The target was an ATP-cone domain-containing protein from unclassified bacteria.

Target sequence: MPSVVTKRYNPQKRQNLTEEFQEEKLKNSIKAAALQAGRDEETVFSLVEDVAGFVIEHLGDREEVDSQEIRELVLGYLKENYPDVYQAWVEYDKTVKGRED

Starting sequence of the 90-residue minibinder: MSLAEKIKKKIKERYDKSKNPEAKEFYKEQLKILNSFKDDELDNELLLRIVIFGKIKASKLLADGKISDKTFKSLIKFFEKLKDLIKDDD

Folding the sequences together gives this model.
Amino acid sequence: MPSVVTKRYNPQKRQNLTEEFQEEKLKNSIKAAALQAGRDEETVFSLVEDVAGFVIEHLGDREEVDSQEIRELVLGYLKENYPDVYQAWVEYDKTVKGRED
Amino acid sequence: MSLAEKIKKKIKERYDKSKNPEAKEFYKEQLKILNSFKDDELDNELLLRIVIFGKIKASKLLADGKISDKTFKSLIKFFEKLKDLIKDDD
């Protein structure tokens, strides 16, 4: 996968922060959500590859992407395909300040 | 001791001491989930996700009638402490 940086707004500095996109961190976040939603490990492996693959395909050859776009890709795909996992992820976003942006 | 090891230790202690079968099963499942990751994968962000998702799981167990209100409140109170521990380390 090509290198992609994500950016998110830091209101304290009134500027965007950037960091390297890490496919494995995305996969681990999806895995945690799916396991806590009650899915077994075999089903979770397929789900993680499916969602992560969708996101990575949509990133393509981009050098930079807003972290909000990545969040929207994940949520949109989860809402359509894995609604139980989607509900867990939405509640996480509501709980974590700064992730709502 | 890593933050991941601290979190696992606290859950294991609750599991060992609890006489409440509903709580013991919840702790057992949470330990299984944490152990499915390598320790170097369990950074503060992932640990926070696991803890928050765990609170959502407890809410679903309550809604499904699988745990009592008393058990649910105990689980949530404990997981709030885990969340605070993670945020304090960050």

The structures and binding effects described here, however plausible, were computed and not measured.

## Step 1: Position 49

Replacing arginine 49 with phenylalanine yielded a binder predicted to hold the target more tightly than the starting design. Arg49, on the binder's third helix, had formed a hydrogen bond with target Ser29 and lain against Ser29, Trp89 and Tyr92. Phe49 gave up the hydrogen bond, kept those neighbours and also reached target Ala32 and Ala33. Nearby, binder Ile50 gained target Ala32, Ile52 gained Val96, and Phe53 exchanged Ala32 for Trp89.

A patch of alanines and aromatic rings probably suited a nonpolar ring better than a charged group, which is costly to remove from water. Phe49 was carried forward.

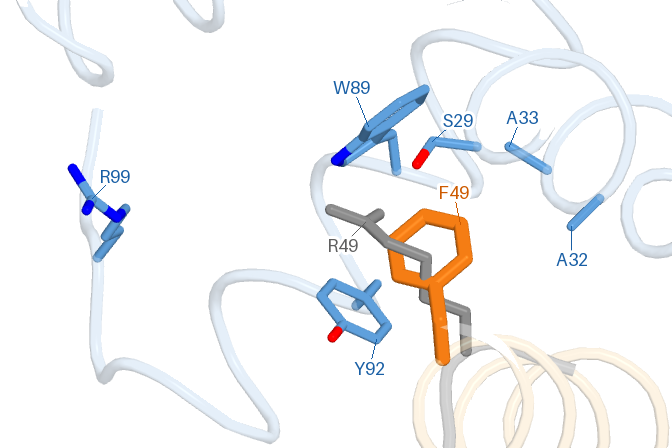
Arginine 49 to phenylalanine, with the old side chain in gray, the new one in orange, and target residues including Ser29, Ala32, Ala33, Trp89 and Tyr92 in blue. Throughout, dashed lines are the polar contacts of just the one model drawn; the text follows the consensus of the predictions, so the two can differ.

## Step 2: Positions 33, 41, 46 and 49

Isoleucine 33 to leucine, glutamate 41 to glutamine, leucine 46 to methionine and phenylalanine 49 to tyrosine were together predicted to be strongly destabilizing for binding. Leu33 kept the contacts with target Leu35 and Gln36, Gln41 settled against target Asn28, and Met46 touched Ser29 as well as Asn28. Tyr49, however, lost target Ala32, Ala33 and Trp89, and binder Ile50 parted from Ala32.

The added hydroxyl may have fitted poorly in the nonpolar patch, but its effect could not be separated from the other replacements. None was kept.

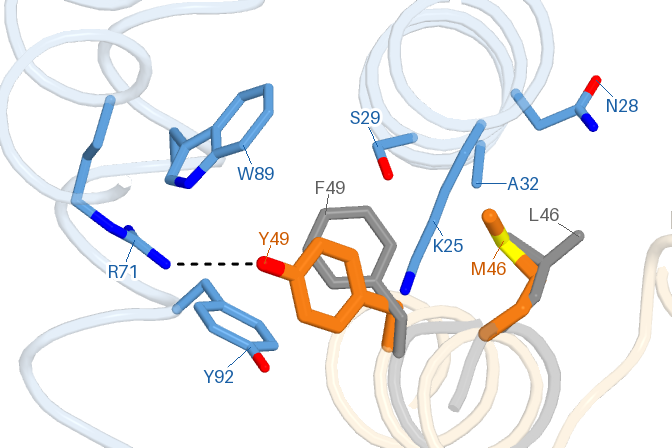
Phenylalanine 49 to tyrosine and leucine 46 to methionine, with target residues including Asn28, Ser29, Ala32, Trp89 and Tyr92.

## Step 3: Position 30

In the glutamine 30 to serine mutant, predicted binding was greatly diminished. Gln30, on the binder's second helix, had formed a hydrogen bond with target Gln36, whereas Ser30 found no lasting partner. Binder Ile33 also lost Gln36, and Ile50 lost target Ala32. Serine can form hydrogen bonds too, but it was probably too short to span this gap. Gln30 stayed.

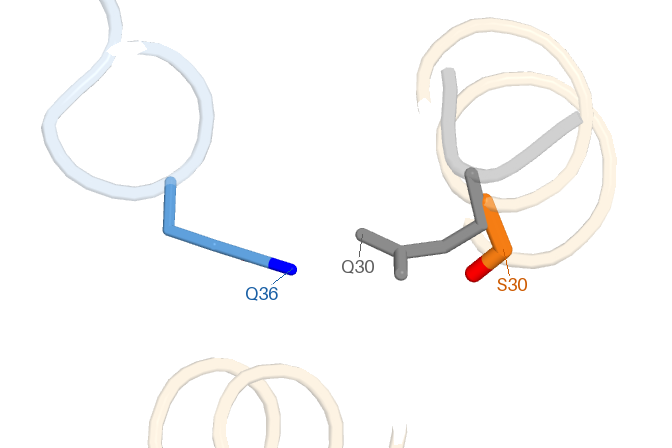
Glutamine 30 to serine, with target Gln36.

## Step 4: Position 41

With glutamate 41 to leucine introduced, the binder's computed affinity for the target fell. Glu41, in a binder loop, had only grazed target Asn28, while Leu41 rested against target Glu24. A hydrocarbon side chain offers a carboxylate no hydrogen bond, which may explain why the new contact did not pay. The replacement was dropped.

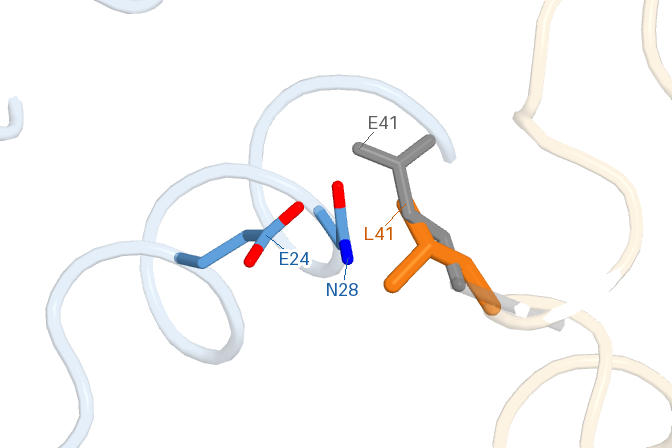
Binder glutamate 41 to leucine, with target Glu24 and Asn28.

## Step 5: Position 83

The lysine 83 to alanine variant was predicted to bind better than the best design so far. Lys83, on the binder's fourth helix, had made no persistent contact with the target, and Ala83 only brushed target Arg99, so direct contacts explained little. Removing a positive charge in the neighbourhood of that arginine may have eased repulsion. Ala83 was carried forward alongside Phe49.

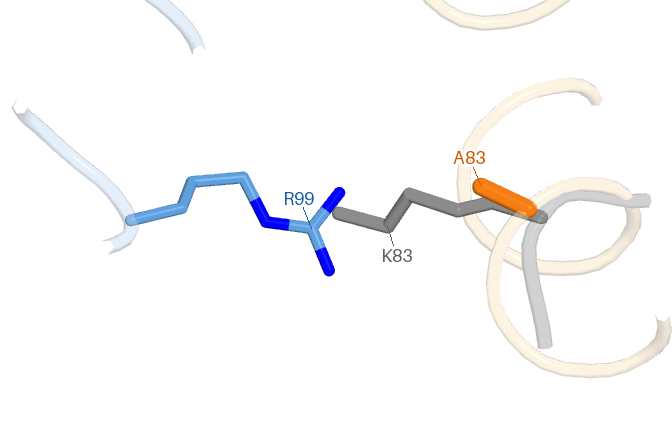
Lysine 83 to alanine, with target Arg99.

## Step 6: Position 36

Serine 36 to leucine yielded a binder about equivalent in predicted affinity to the best design so far. Ser36, on the second helix, had formed both a backbone and a side-chain hydrogen bond with target Lys31. Leu36 kept the backbone bond and leaned on the target's Leu35 and Glu41, while binder Phe37 also reached Leu35. The added packing seemed only to balance the lost polar contact, and Ser36 was retained.

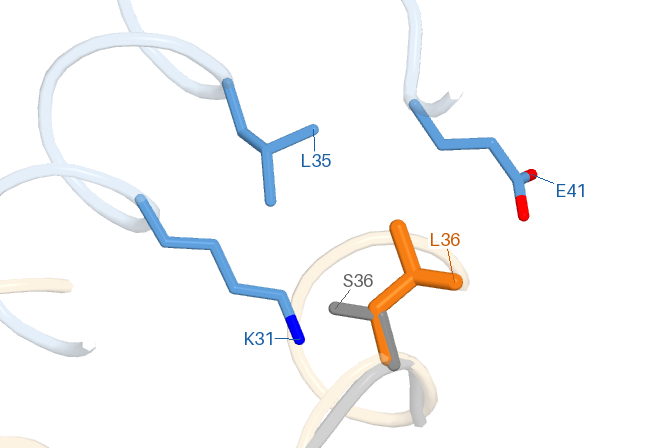
Serine 36 to leucine, with target Lys31, Leu35 and Glu41.

## Step 7: Positions 56, 57, 60 and 80

Isoleucine 56 to valine, lysine 57 to arginine, lysine 60 to serine and glutamate 80 to serine were jointly computed to be stabilizing for binding. On the third helix, Val56 kept the contacts with target Glu91 and Tyr92 and added Ala88. Lys57 had lain against target Gln36, whereas Arg57 merely skimmed Gln36, Ala37 and Gly38. Ser60 gave up a glancing contact with target Ala37, and Ser80, on the fourth helix, gave up one with target Arg99.

A better fit at position 56, or fewer long charged side chains at the rim, could have helped, but no replacement was tested alone. All four were carried forward.

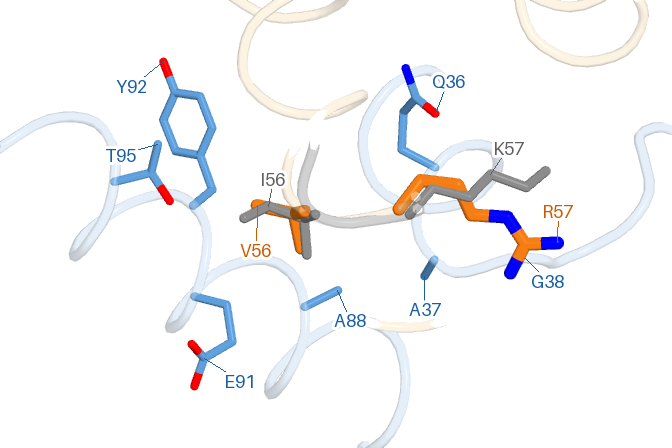
Isoleucine 56 to valine and lysine 57 to arginine, with target residues including Gln36, Ala37, Gly38, Ala88, Glu91 and Tyr92.

## Step 8: Position 45

In the glutamate 45 to glutamine mutant, predicted binding was preserved. Glu45, on the third helix, had formed salt bridges with target Lys7 and Lys25 while sitting close to the like charge of target Glu19. Neutral Gln45 retained only a faint contact with Lys7. Lost attraction and relieved repulsion may have roughly cancelled, and salt bridges open to water often contribute little overall. Glu45 stayed.

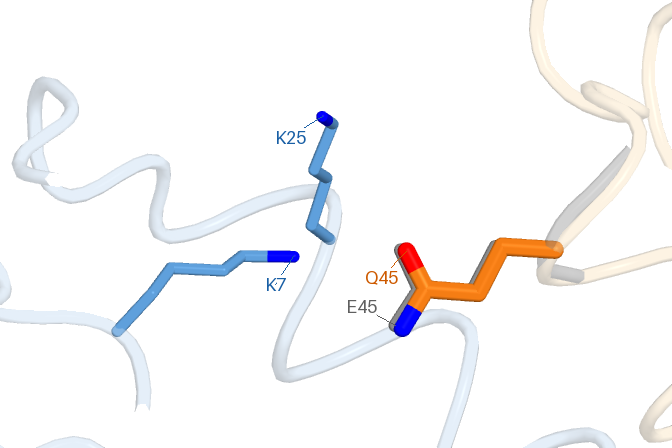
Glutamate 45 to glutamine, with target Lys7 and Lys25.

## Step 9: Positions 35, 36, 53 and 63

With asparagine 35 to aspartate, serine 36 to leucine, phenylalanine 53 to leucine and alanine 63 to serine introduced, the modelled affinity held steady. Positions 35 and 63 had no lasting contact with the target before or after, and Leu36 behaved as in step 6. On the third helix, Leu53 kept target Ala33, Gln36 and Tyr92, lost Ala88 and Trp89, and gained Ala32. Binder Glu45 lost its salt bridge to target Lys7.

Leucine thus appeared to supply enough nonpolar bulk at position 53, at least in this combination. The set was not adopted.

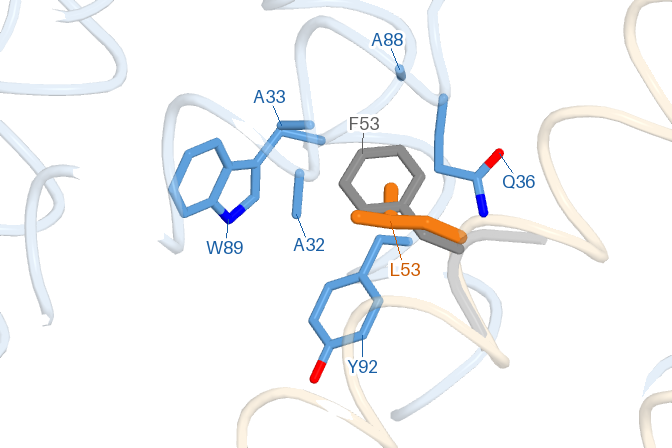
Phenylalanine 53 to leucine, with target Ala32, Ala33, Gln36, Ala88, Trp89 and Tyr92.

## Step 10: Position 37

The phenylalanine 37 to leucine variant was expected to bind much like the best design so far. From its loop, Phe37 had covered target Asn28, Lys31 and Ala32. Leu37 reached only Asn28, with which binder Glu41 now formed a hydrogen bond. Either the ring's wider coverage was worth little or the new bond compensated for its loss. Phe37 was retained.

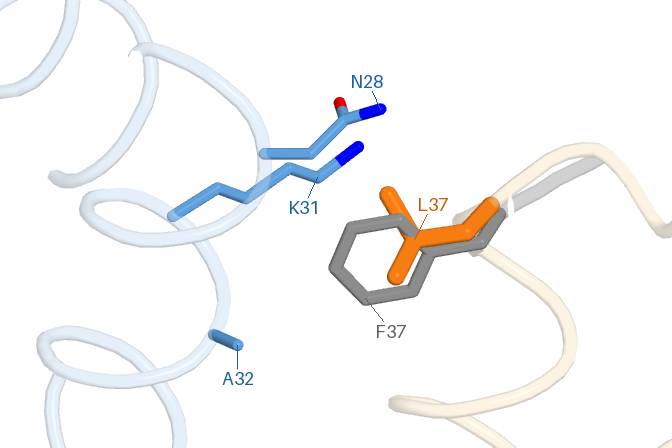
Phenylalanine 37 to leucine, with target Asn28, Lys31 and Ala32.

## Step 11: Position 41

Glutamate 41 to glutamine, applied alone, yielded a binder predicted to match the best design so far. In that design, binder Glu41 sat near the negative charge of target Glu24, and Gln41 turned this encounter into a hydrogen bond. The exchange looked favorable, but a loop contact competing with water may have been worth little. Glu41 stayed.

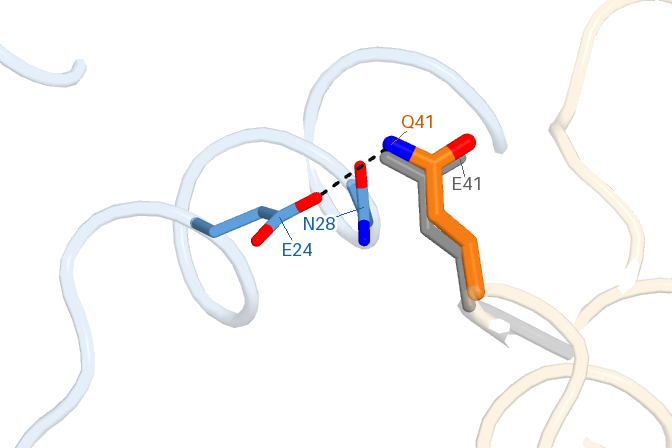
Binder glutamate 41 to glutamine, with target Glu24 and Asn28.

## Step 12: Position 45

Glutamate 45 to aspartate was computed to be neutral for binding. Asp45 kept the charge on a shorter side chain and made no sustained contact, giving up both the salt bridges to target Lys7 and Lys25 and the closeness to target Glu19. As with glutamine, the bridges appeared dispensable. The replacement was not carried forward.

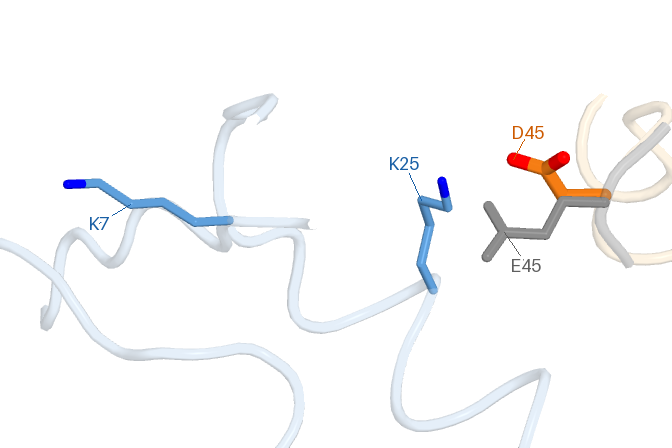
Glutamate 45 to aspartate, with target Lys7 and Lys25.

## Step 13: Position 53

In the phenylalanine 53 to valine mutant, predicted binding was diminished. Val53 still met target Gln36, Ala88 and Tyr92 but no longer reached Ala33 or Trp89. Binder Ile52 lost target Val96 and binder Val56 lost Tyr92, although Arg57 settled against Gln36. Valine was probably too small for a space that phenylalanine, and apparently leucine, could fill. Phe53 stayed.

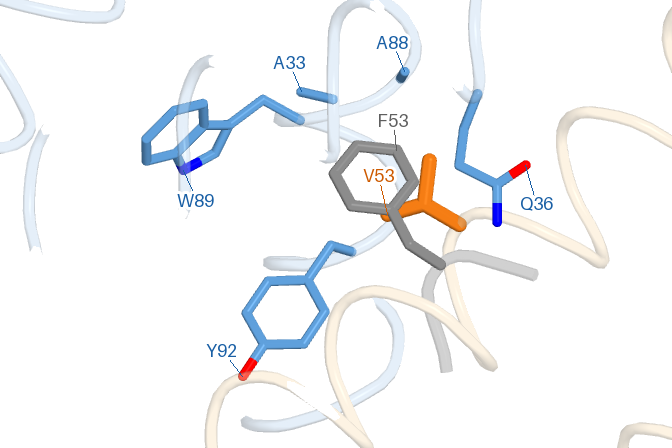
Phenylalanine 53 to valine, with target Ala33, Gln36, Ala88, Trp89 and Tyr92.

## Step 14: Position 52

With isoleucine 52 to leucine introduced, the predicted affinity held steady. Ile52, on the third helix, had rested on target Tyr92, Thr95 and Val96. Leu52 kept only Val96, and binder Val56 lost target Ala88. The position seemed tolerant of different branching in a nonpolar side chain of the same size. Ile52 was retained.

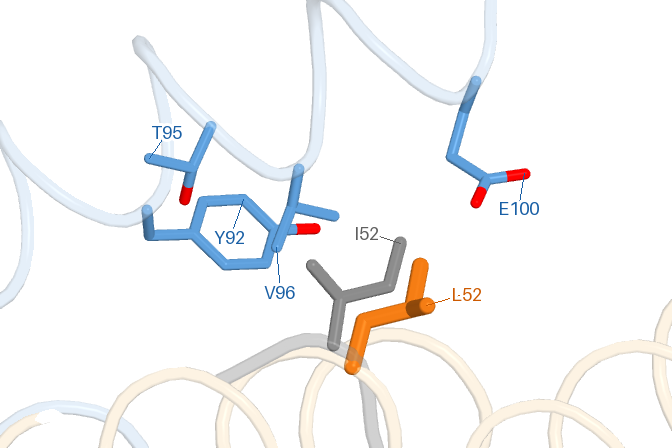
Isoleucine 52 to leucine, with target Tyr92, Thr95, Val96 and Glu100.

## Step 15: Position 37

For the phenylalanine 37 to methionine variant, modelled binding was essentially no different. Met37 covered target Asn28, Lys31 and Ala32, as the ring had. Binder Glu41 gained a hydrogen bond to Asn28, Asp43 a salt bridge to target Lys25, and Arg57 closer contact with target Gln36, while Val56 lost target Ala88. Together with the leucine result, this suggested that position 37 did not require an aromatic ring. The design was left unchanged.

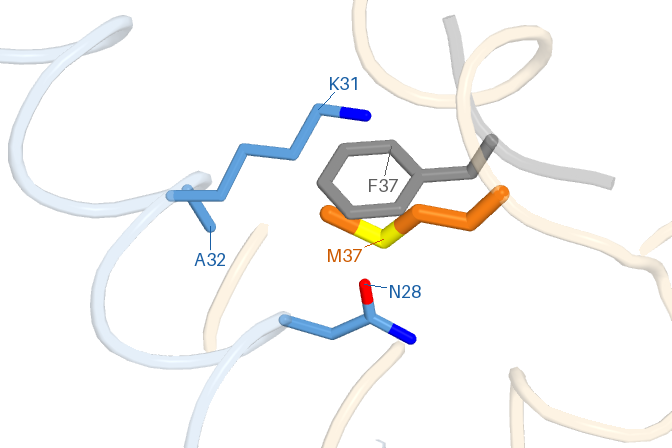
Phenylalanine 37 to methionine, with target Asn28, Lys31 and Ala32.

## Step 16: Position 45

Glutamate 45 to leucine yielded a binder predicted to be far looser. The variant could not be placed reliably on the target, so its contacts were unknown. Loss of the salt bridges to target Lys7 and Lys25 was an unlikely explanation by itself, since glutamine and aspartate had lost them harmlessly. A nonpolar side chain may have been poorly tolerated among these charges, though that remained conjecture. Glu45 stayed.

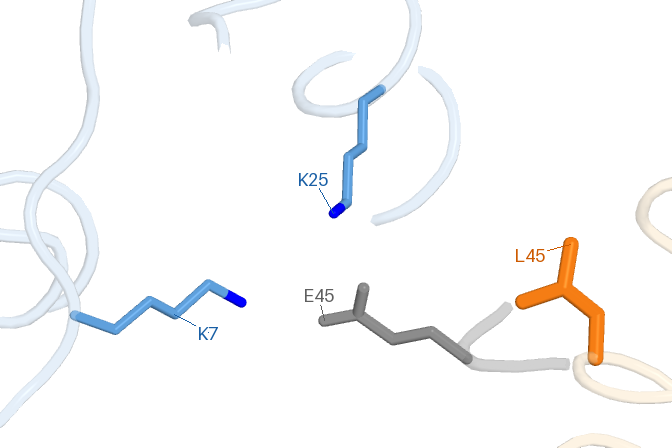
Glutamate 45 to leucine, with the variant laid onto the earlier design's pose beside target Lys7 and Lys25.

## Step 17: Position 53

Phenylalanine 53 to tyrosine was predicted to be strongly destabilizing for binding. Tyr53 kept target Ala33, Gln36 and Tyr92 and gained Ala32, but lost Ala88 and Trp89. Leucine had made the same exchange in step 9 with no overall penalty. With tyrosine, however, binder Phe49 also lost target Ala33, and Ile50 lost Ala32. The hydroxyl probably could not be accommodated in the nonpolar patch without disturbing its neighbours. Phe53 was retained.

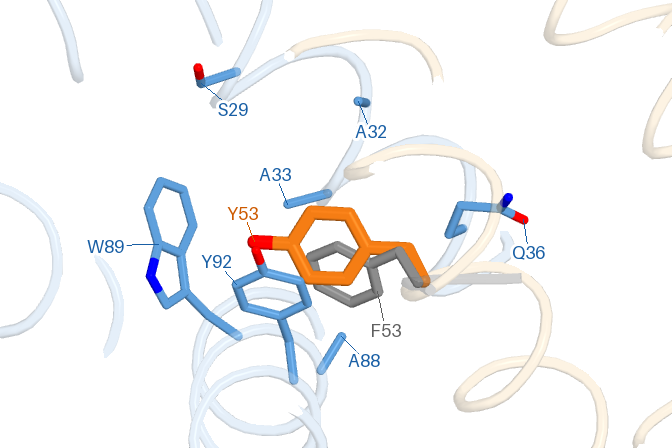
Phenylalanine 53 to tyrosine, with target residues including Ala32, Ala33, Gln36, Ala88, Trp89 and Tyr92.

## The final design

The best design overall emerged from step 7. It carried arginine 49 to phenylalanine, isoleucine 56 to valine, lysine 57 to arginine, lysine 60 to serine, glutamate 80 to serine and lysine 83 to alanine. It was predicted to bind far better than the starting design, and its interface was modelled with confidence.

Final sequence: MSLAEKIKKKIKERYDKSKNPEAKEFYKEQLKILNSFKDDELDNELLLFIVIFGKVRASSLLADGKISDKTFKSLIKFFSKLADLIKDDD

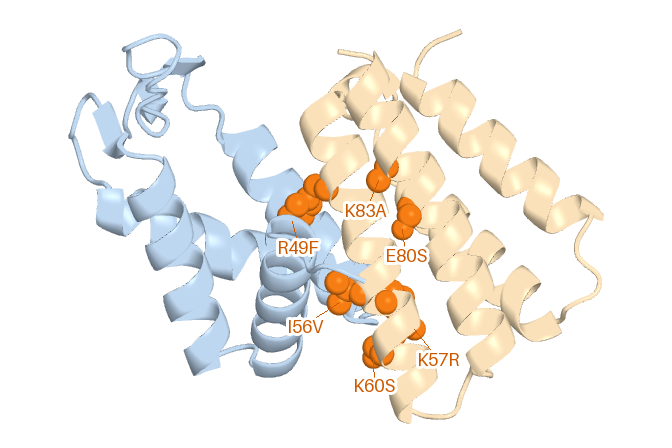
The whole final complex, with the target in pale blue, the binder in pale orange, and side chains that differ from the start as orange spheres.

## What the target wanted from a binder

The predictions favored large nonpolar side chains at binder positions 49 and 53, against the target patch formed by Ala32, Ala33, Ala88, Trp89 and Tyr92. Phenylalanine served at both, and leucine was tolerated at 53 within a combination. Binder Ile33, Leu46, Ile50, Ile52 and Val56 supplied the surrounding packing. Target Gln36 was the apparent polar anchor, with a backbone hydrogen bond to Ile50 and a hydrogen bond to position 30, where glutamine's reach was favored.

There was more freedom at binder positions 36 and 52, which accepted leucine, and at 37, which accepted leucine or methionine. Positions 41 and 45 did best with polar side chains, charged or not, and alanine was preferred to lysine at 83.

The predictions argued against arginine at 49, a short side chain at 30, leucine at 41 and especially at 45, and valine at 53. They strongly disfavored tyrosine at 53, and possibly at 49, where it was tested only alongside other replacements.